# A nanobody against a Planctomycetota ubiquinone biosynthesis O-methyltransferase

Target methyltransferase: MCGAQGRHLGVVFGRPMHACPVCELLWVPRTCHPSAAAQRERYLNHQNTLDNTEYVRRFEAMIAAWEALPGVGAGRAAPPRRVLDFGCGPGDRPVLIELLRRRGCEARGYDPFFAPDADRSQPFDAVFAVETFEHFCGGIADVAETVKSVRAGGHLIVSTLFHPGSAAVTGWWYARDPTHVCFYSPRTMAWIADRFNLRLISCDDKSLCIFSV

Starting nanobody: QVQLVESGGGVVQPGRSLRLSCAASGSGFRISNMGWYRQAPGKQRELVASIIISLGLTNYADSVKGRFTISRDNSKNTMYLQMNSLKPEDTAVYYCYALVSSLSDEPLYQHALYWGQGTQVTVSS

The two are predicted to dock like this:
């Protein structure tokens, strides 16, 4: 992602794993990335098993974190706040869009497999990329697509499980999924913020970070 | 549940210094971010300074860079804002905030942003 020479860590769950000593990104080589068809098939099979109550709680917490930021505010606005669900998936993503619409937002979903034709011609007040960044086979180019969708002064909300470091990755369950091809740490998110001239204004120790554009 | 208590505000002359403190208390949480916002009369609340604890990464508004310094003690109980070379435009209510993660199995419910009640800083001659 950052262009520095990566260090080969060995094989993790049958795939070569590399680490950037500068930005702490972990990744698998492109030769190990699943085909588009295999990615699509896996996304369809995985997303159907989660409890709606858990989705609602997760999404409400993320929306609340965004609305708590100064200048955002909760509730209805005029004109409506425009929000994009980047990587909205095959069907369980309507929960996030529905929750945003109930708050008075103009919410839209984009997904390269399931909603590729979403109108993104105008930038959004907020872009949510929930459980999406770990699938970025295009690396920095995919990150750039999320950033350019955000209006100047807007926010990018990212949820992706942060890796436990190079030494601990061999036992880490999140690396087992063949569609997970890159893994981030808080340092990686700080590097992304610097690379795209963003401000990393929130970053927890688990999975959630918020950028100001 | 987290409670944040600010202190150290007051009235000072331009060019003087103040040090704000924010004490965090409570149980069942881990603080991941802390910082300060301010709100001047008739203006929106704006970020002044923040720290992402795991990274030691600080952010400052352009208007305060080189004059203000955010820090915390090693116990993680208290955050400070050292405000040097104060100007009349620094007059505002200063709010401490903290982003926390729950230590429980229900992380989204406990993933919350908490605010202090605010402390007034007035810079006038």
């Amino acid at each position: 992602m950052c262009g520095a020479q990566g260090r080969h860590l060995g094989v993790v769950f049958g795939r070569p794993m590399h680490a950037c000593p500068v930005c702490e990104l972990l990744w698998v080589p492109r030769t190990c990335h699943p085909s588009a068809a295999a990615q699509r098939e896996r996304y369809l099979n995985h997303q159907n098993t989660l409890d709606n109550t858990e989705y609602v709680r997760r999404f409400e917490a993320m929306i609340a974190a965004w609305e708590a930021l100064p200048g955002v505010g909760a509730g209805r606005a005029a004109p409506p706040r425009r929000v994009l669900d980047f990587g909205c998936g095959p069907g369980d993503r309507p929960v996030l869009i529905e929750l945003l619409r109930r708050r008075g937002c103009e919410a839209r979903g984009y997904d390269p497999f399931f909603a590729p034709d979403a109108d993104r011609s105008q930038p959004f007040d907020a872009v949510f990329a929930v459980e999406t960044f770990e699938h970025f086979c295009g690396g920095i180019a995919d990150v750039a697509e999320t950033v350019k969708s955000v209006r100047a002064g807007g926010h990018l909300i990212v949820s992706t499980l942060f890796h436990p470091g190079s030494a601990a990755v061999t036992g880490w369950w999140y690396a087992r999924d063949p569609t997970h091809v890159c893994f981030y740490s808080p340092r990686t998110m700080a590097w992304i913020a610097d690379r795209f001239n963003l401000r990393l204004i929130s970053c927890d120790d688990k999975s959630l970070c918020i950028f100001s554009v | 549940q987290v409670q944040l208590v600010e202190s150290g505000g007051g009235v000072v002359q331009p060019g003087r210094s103040l040090r704000l403190s924010c004490a965090a208390s409570g149980s069942g949480f881990r603080i991941s971010n802390m910082g300060w916002y301010r709100q001047a009369p008739g203006k929106q609340r704006e970020l002044v300074a923040s720290i992402i604890i795991s990274l030691g990464l600080t952010n400052y508004a352009d208007s305060v860079k080189g004059r203000f310094t955010i820090s915390r003690d090693n116990s993680k109980n208290t955050m400070y804002l050292q405000m040097n070379s104060l100007k009349p435009e620094d007059t505002a209510v200063y709010y401490c905030y903290a982003l926390v993660s729950s230590l429980s199995d229900e992380p989204l419910y406990q993933h919350a942003l908490y605010w202090g009640q605010g402390t007034q800083v007035t810079v006038s001659s």

The site on the target comprised a helix spanning Glu54 to Ala68, a strand and loop from Arg199 to Leu208, and nearby residues including Pro70, Trp173, Pro186 and Arg187. Numbering is sequential along each chain and follows no antibody scheme.

Nothing was measured: structures and outcomes alike were computed predictions. Each step made one substitution in the parent, the best nanobody up to that point.

## CDR2

When Ile52 to Met was introduced, predicted binding weakened. Neither the starting nanobody nor this variant could be placed reliably on the target, so no contact explained the loss.

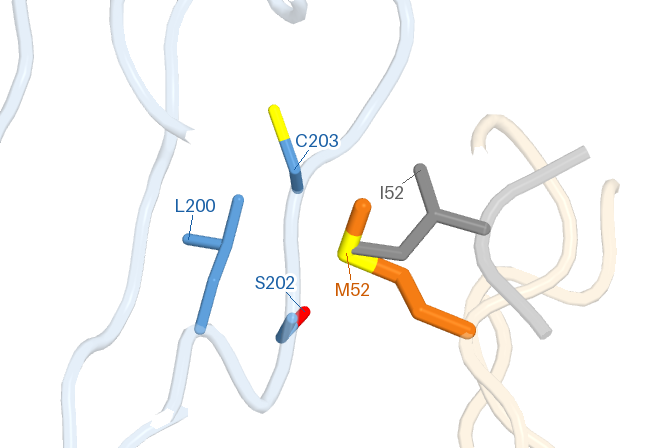
Ile52 to Met, with the old side chain gray, the new one orange, and target Leu200, Ser202 and Cys203 blue. The close-ups each come from a single predicted structure, whose polar contacts are dashed; a bond that most other predictions lack is treated as absent in the text.

With Leu55 to Glu, modelled affinity fell. The substitution put a negative charge in place of a hydrocarbon side chain, but the pose remained too uncertain to interpret.

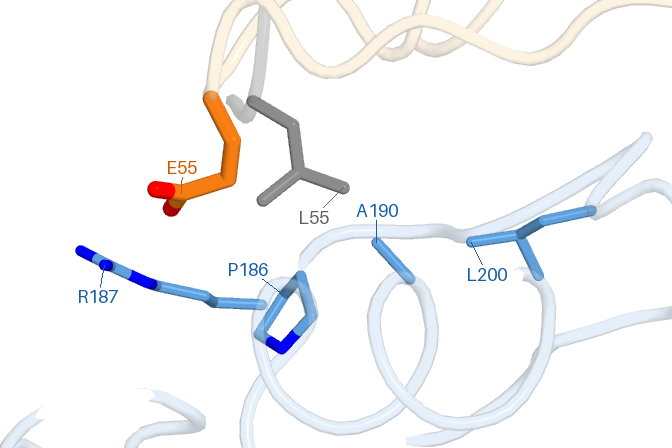
Leu55 to Glu, with target Pro186, Arg187, Ala190 and Leu200.

Binding after Leu55 to Val was predicted to be about the same. A smaller hydrophobic residue seemed tolerable, although it did not settle the pose, and leucine stayed.

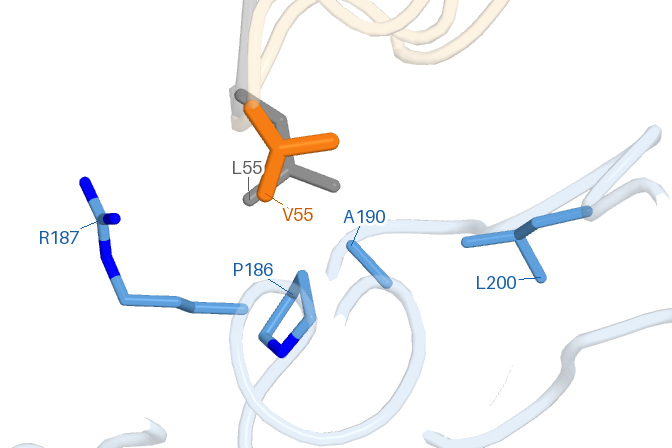
Leu55 to Val, with target Pro186, Arg187, Ala190 and Leu200.

When Leu55 to Arg was introduced, computed binding weakened, again without a dependable pose. Both charges had now fared worse than valine, suggesting a preference for a nonpolar residue. The starting sequence remained the parent.

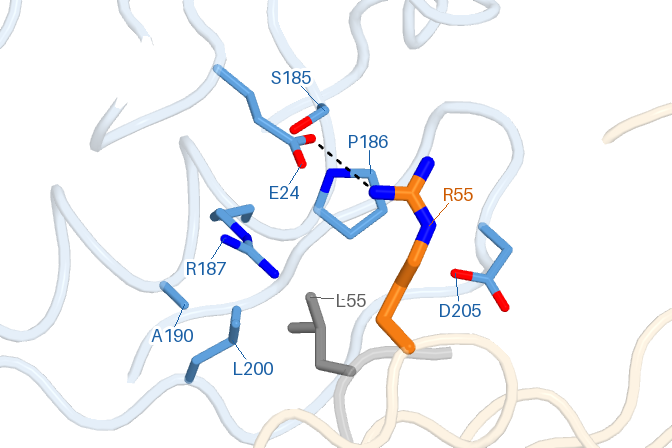
Leu55 to Arg, with target Glu24, Pro186, Arg187 and Asp205.

## CDR3 and the target helix

With His111 to Phe, predicted affinity rose sharply, and the variant became the parent. A well-defined complex emerged, with the new ring lying against target Arg58, Ala61, Met62 and Leu208. These residues offered a largely nonpolar pocket, counting the aliphatic stem of the arginine, which probably suited a phenyl ring better than a polar imidazole.

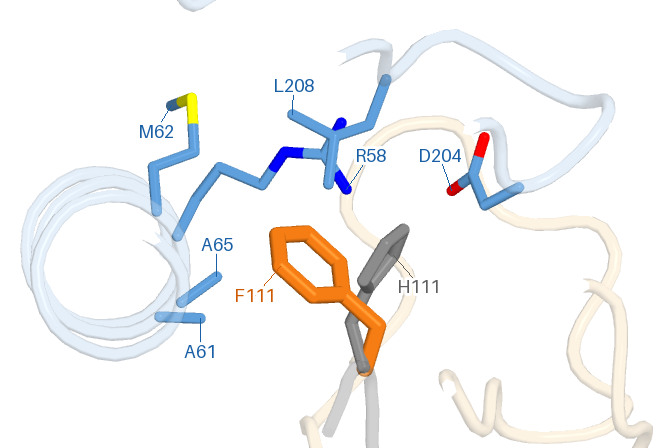
His111 to Phe, with target Arg58, Ala61, Met62 and Leu208.

Binding after Leu108 to Arg was reduced in the model. Leucine had rested against target Glu54 and Arg58; arginine kept only Glu54, and binder Phe111 also lost touch with Arg58. Repulsion between the arginines may have outweighed new hydrogen bonds to target Asp204 and Lys206 elsewhere. The substitution was dropped.

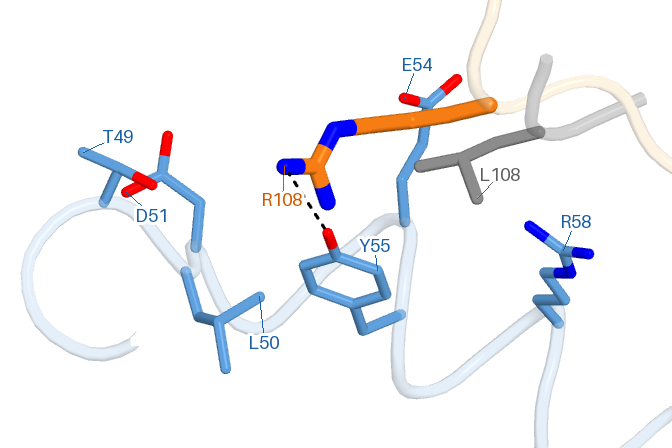
Leu108 to Arg, with target Glu54, Tyr55 and Arg58.

## CDR1 and the target strand

When Asn33 to Gln was introduced, predicted binding improved, and the substitution was carried forward. Asparagine had touched and hydrogen-bonded to target Ser202, whereas glutamine bonded to the backbone of target Ile201 and Cys203. The extra methylene apparently let the amide reach the strand's main chain. Next door, binder Ser32 gained a hydrogen bond to the backbone of target Asp204.

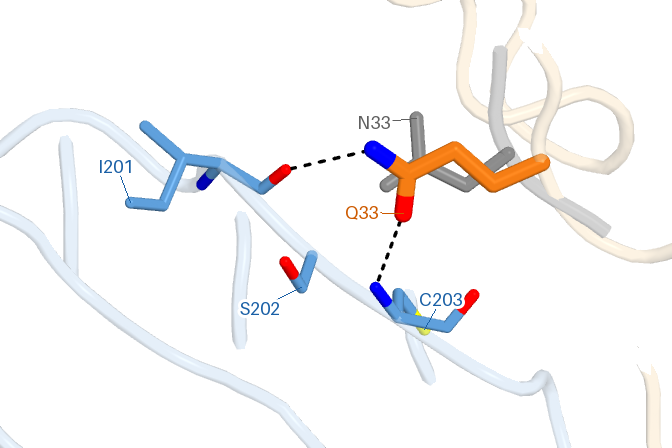
Asn33 to Gln, with target Ile201, Ser202 and Cys203.

## The CDR2 and CDR3 flanks

With Leu55 to Arg, now tried in a parent with a defined pose, computed affinity fell steeply. Leucine had lain against target Pro186 and Arg187; arginine held only Pro186, plausibly repelled by Arg187. The nanobody shifted, breaking the bond from its Gln33 to target Ile201 and bringing its Arg30 near the similarly charged target Lys206. Leucine was retained.

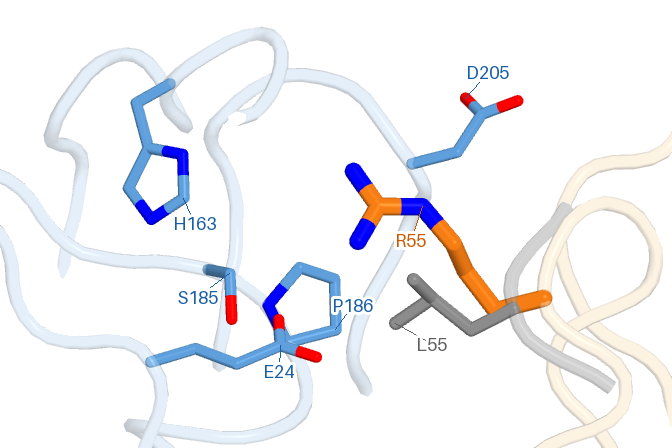
Leu55 to Arg, with the old binder laid onto the new pose and target Glu24, His163, Pro186 and Asp205 shown.

Binding after Leu108 to Pro was predicted to improve, giving a new parent. By this stage leucine touched only target Glu54, while proline met Glu54, Tyr55 and Arg58. Its ring restricts the backbone and may have held CDR3 in a shape that fitted the helix. Binder Asp105 also gained a salt bridge to target Lys206, which gave up contacts with binder Ser101 and Ser102, and binder Gln110 gained a hydrogen bond to the backbone of target Glu54.

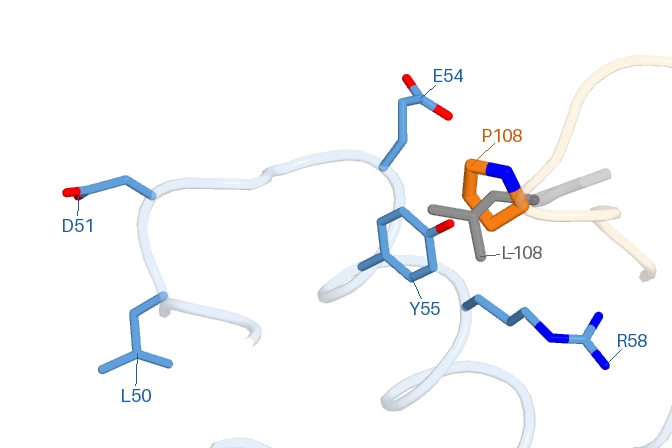
Leu108 to Pro, with target Glu54, Tyr55 and Arg58.

## The strand backbone

When Gln33 to Ser was introduced, modelled binding weakened greatly. Serine kept the hydrogen bond to the backbone of target Cys203 but lost that to Ile201, and binder Pro108 came away from target Arg58. A short hydroxyl side chain presumably could not span the strand as glutamine's amide had, with its separate donor and acceptor. Glutamine stayed.

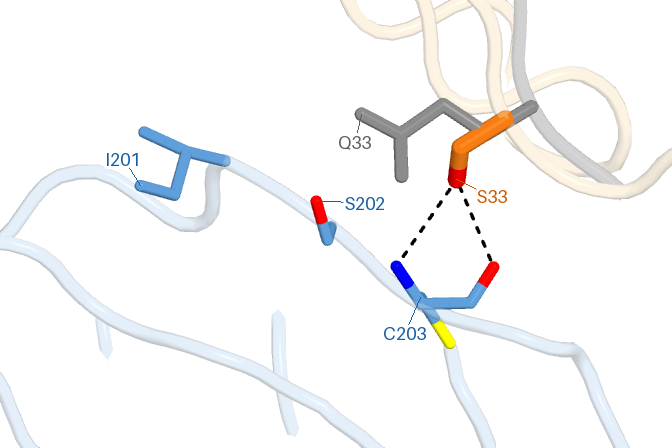
Gln33 to Ser, with target Ile201, Ser202 and Cys203.

## The pocket between helix and strands

With Phe111 to Leu, predicted affinity fell. Leucine still touched target Ala61, Met62 and Leu208 and added Asp204, but no longer met Arg58. Binder Leu99 also lost target Cys203, and binder Tyr109 lost target Trp173. Hydrophobicity alone seemed insufficient; the broad, flat ring may have supported the surrounding loop.

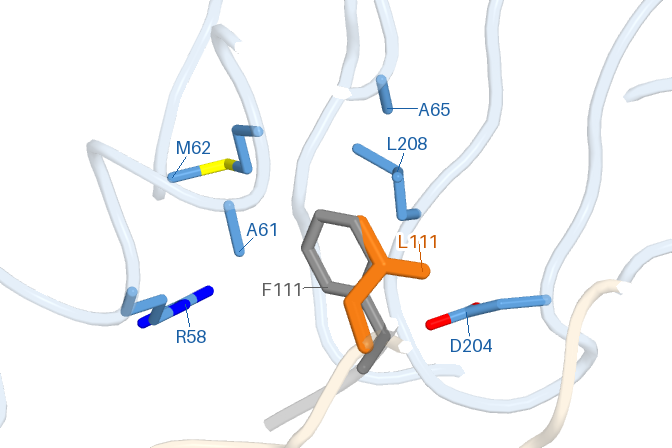
Phe111 to Leu, with target Arg58, Ala61, Met62, Asp204 and Leu208.

Binding after Phe111 to His, a return to the starting residue, was much reduced in the prediction. Histidine kept target Leu208 and hydrogen-bonded to Asp204, but gave up the helix contacts at Arg58, Ala61 and Met62. The polar bond appeared to be a poor exchange for that packing.

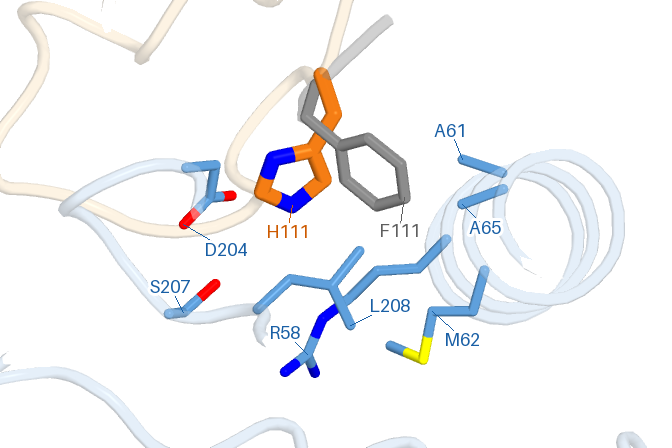
Phe111 to His, with target Arg58, Met62, Asp204 and Leu208.

When Phe111 to Arg was introduced, computed binding weakened severely. Arginine formed a salt bridge with target Asp204 and still touched Leu208, but it too left the helix. The backbone of binder Tyr109 lost its hydrogen bond to target Arg58, as it had with histidine. Even a complementary charge apparently could not pay for leaving the nonpolar surface.

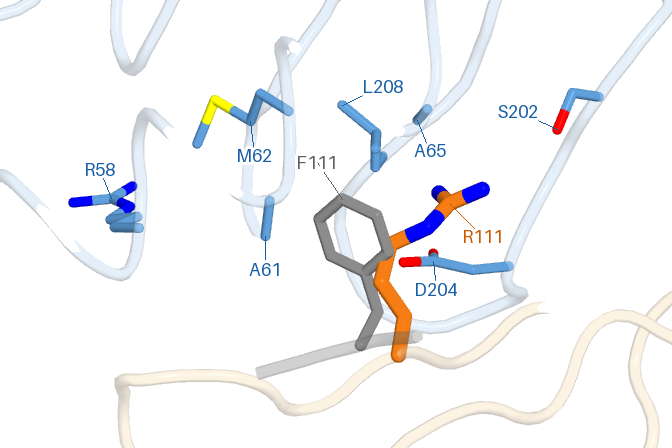
Phe111 to Arg, with target Arg58, Met62, Asp204 and Leu208.

With Phe111 to Tyr, expected affinity fell. The ring kept target Leu208 but met Ala65 in place of Arg58, Ala61 and Met62, perhaps because the hydroxyl could not be accommodated where phenylalanine had sat. Tyrosine and leucine cost less than histidine and arginine, consistent with a hydrophobic pocket selective for shape. The parent kept Phe111.

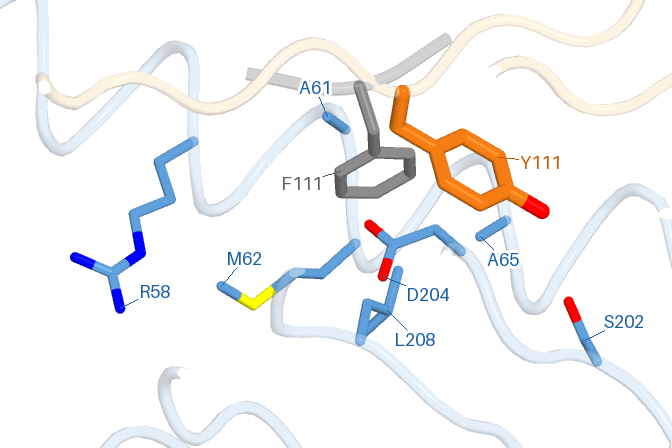
Phe111 to Tyr, with target Ala61, Met62, Ala65 and Leu208.

## Along the helix and strand

Binding after Leu113 to Tyr was essentially unchanged in the model. Tyrosine preserved leucine's contact with target Ala65 and added a hydrogen bond to Ser202. That bond may only have replaced one to water, and the substitution was not kept.

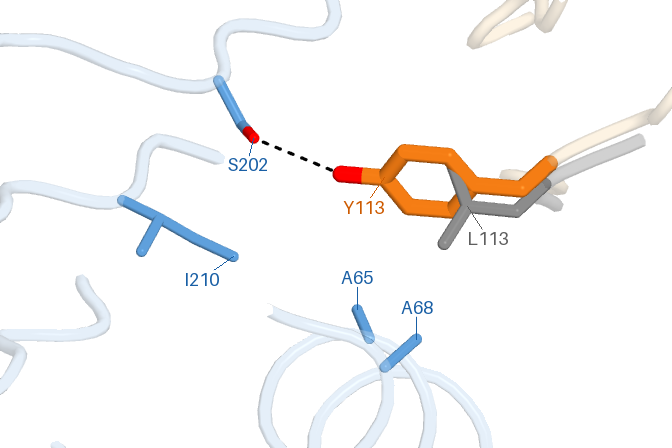
Leu113 to Tyr, with target Ala65, Ala68, Ser202 and Ile210.

When Gln33 to Trp was introduced, predicted binding weakened. Tryptophan bonded to the backbone of target Ile201 and leaned on Ser202, but the bond to Cys203 disappeared, as did the one from binder Ser32 to that residue. An indole has a donor but lacks the amide's accepting oxygen, which could explain the loss despite new contacts elsewhere. Glutamine again stayed.

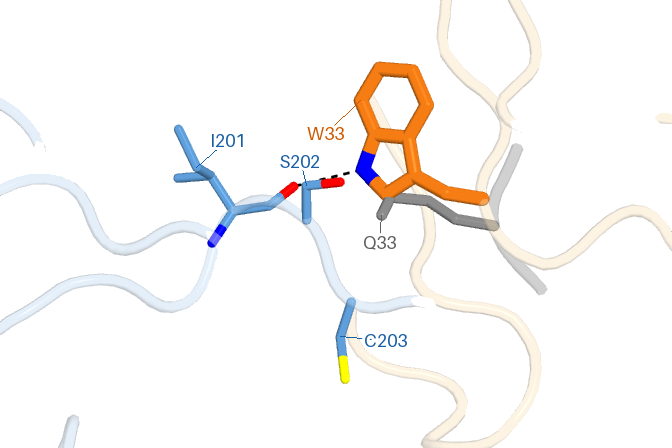
Gln33 to Trp, with target Ile201, Ser202 and Cys203.

With Gln110 to Asp, modelled affinity fell. Glutamine had hydrogen-bonded to the backbone and side chain of target Glu54 and lain along Arg57 and Arg58. Aspartate made no lasting contact, despite those nearby positive charges. It was probably too short, and target Glu54 may have repelled it. The parent was unchanged.

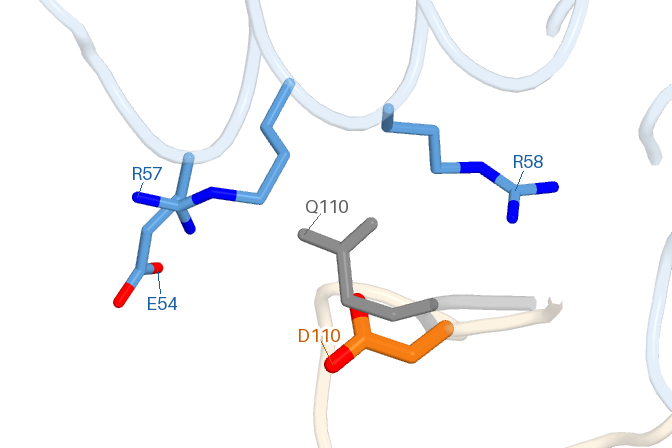
Gln110 to Asp, with target Glu54, Arg57 and Arg58.

## The whole interface

The best design combined Asn33 to Gln, Leu108 to Pro and His111 to Phe. It had a confidently modelled interface and was predicted to bind far better than the starting nanobody.

Its sequence: QVQLVESGGGVVQPGRSLRLSCAASGSGFRISQMGWYRQAPGKQRELVASIIISLGLTNYADSVKGRFTISRDNSKNTMYLQMNSLKPEDTAVYYCYALVSSLSDEPPYQFALYWGQGTQVTVSS

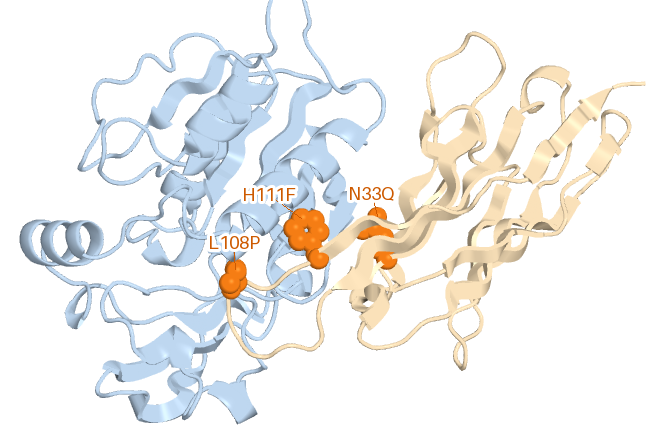
The final complex, with the target pale blue, the binder pale orange, and the substituted Gln33, Pro108 and Phe111 side chains as orange spheres.

The predictions favored a binder that gripped the target's helix and strand together. Phenylalanine suited binder position 111, between the helix and target Leu208. Position 33 did best with a glutamine amide reaching the backbone of target Ile201 and Cys203. Along the helix, the preferred binder residues were a rigid proline at 108 and a long, neutral glutamine at 110, while 113 tolerated leucine or tyrosine. In CDR2, the models favored a nonpolar residue at 55 and isoleucine over methionine at 52, which finally lay against target Leu200, Ser202 and Cys203.

Binder Asp105 paired with target Lys206, binder Tyr109 met target Leu161 and Trp173, and the nanobody's framework Tyr37 and Leu47 covered target Pro70, although no substitution tested these positions.

The predictions argued against charge at binder position 55, arginine at 108, aspartate at 110, a shorter or bulkier residue at 33, and above all trading the nonpolar packing at 111 for a hydrogen bond or salt bridge to target Asp204.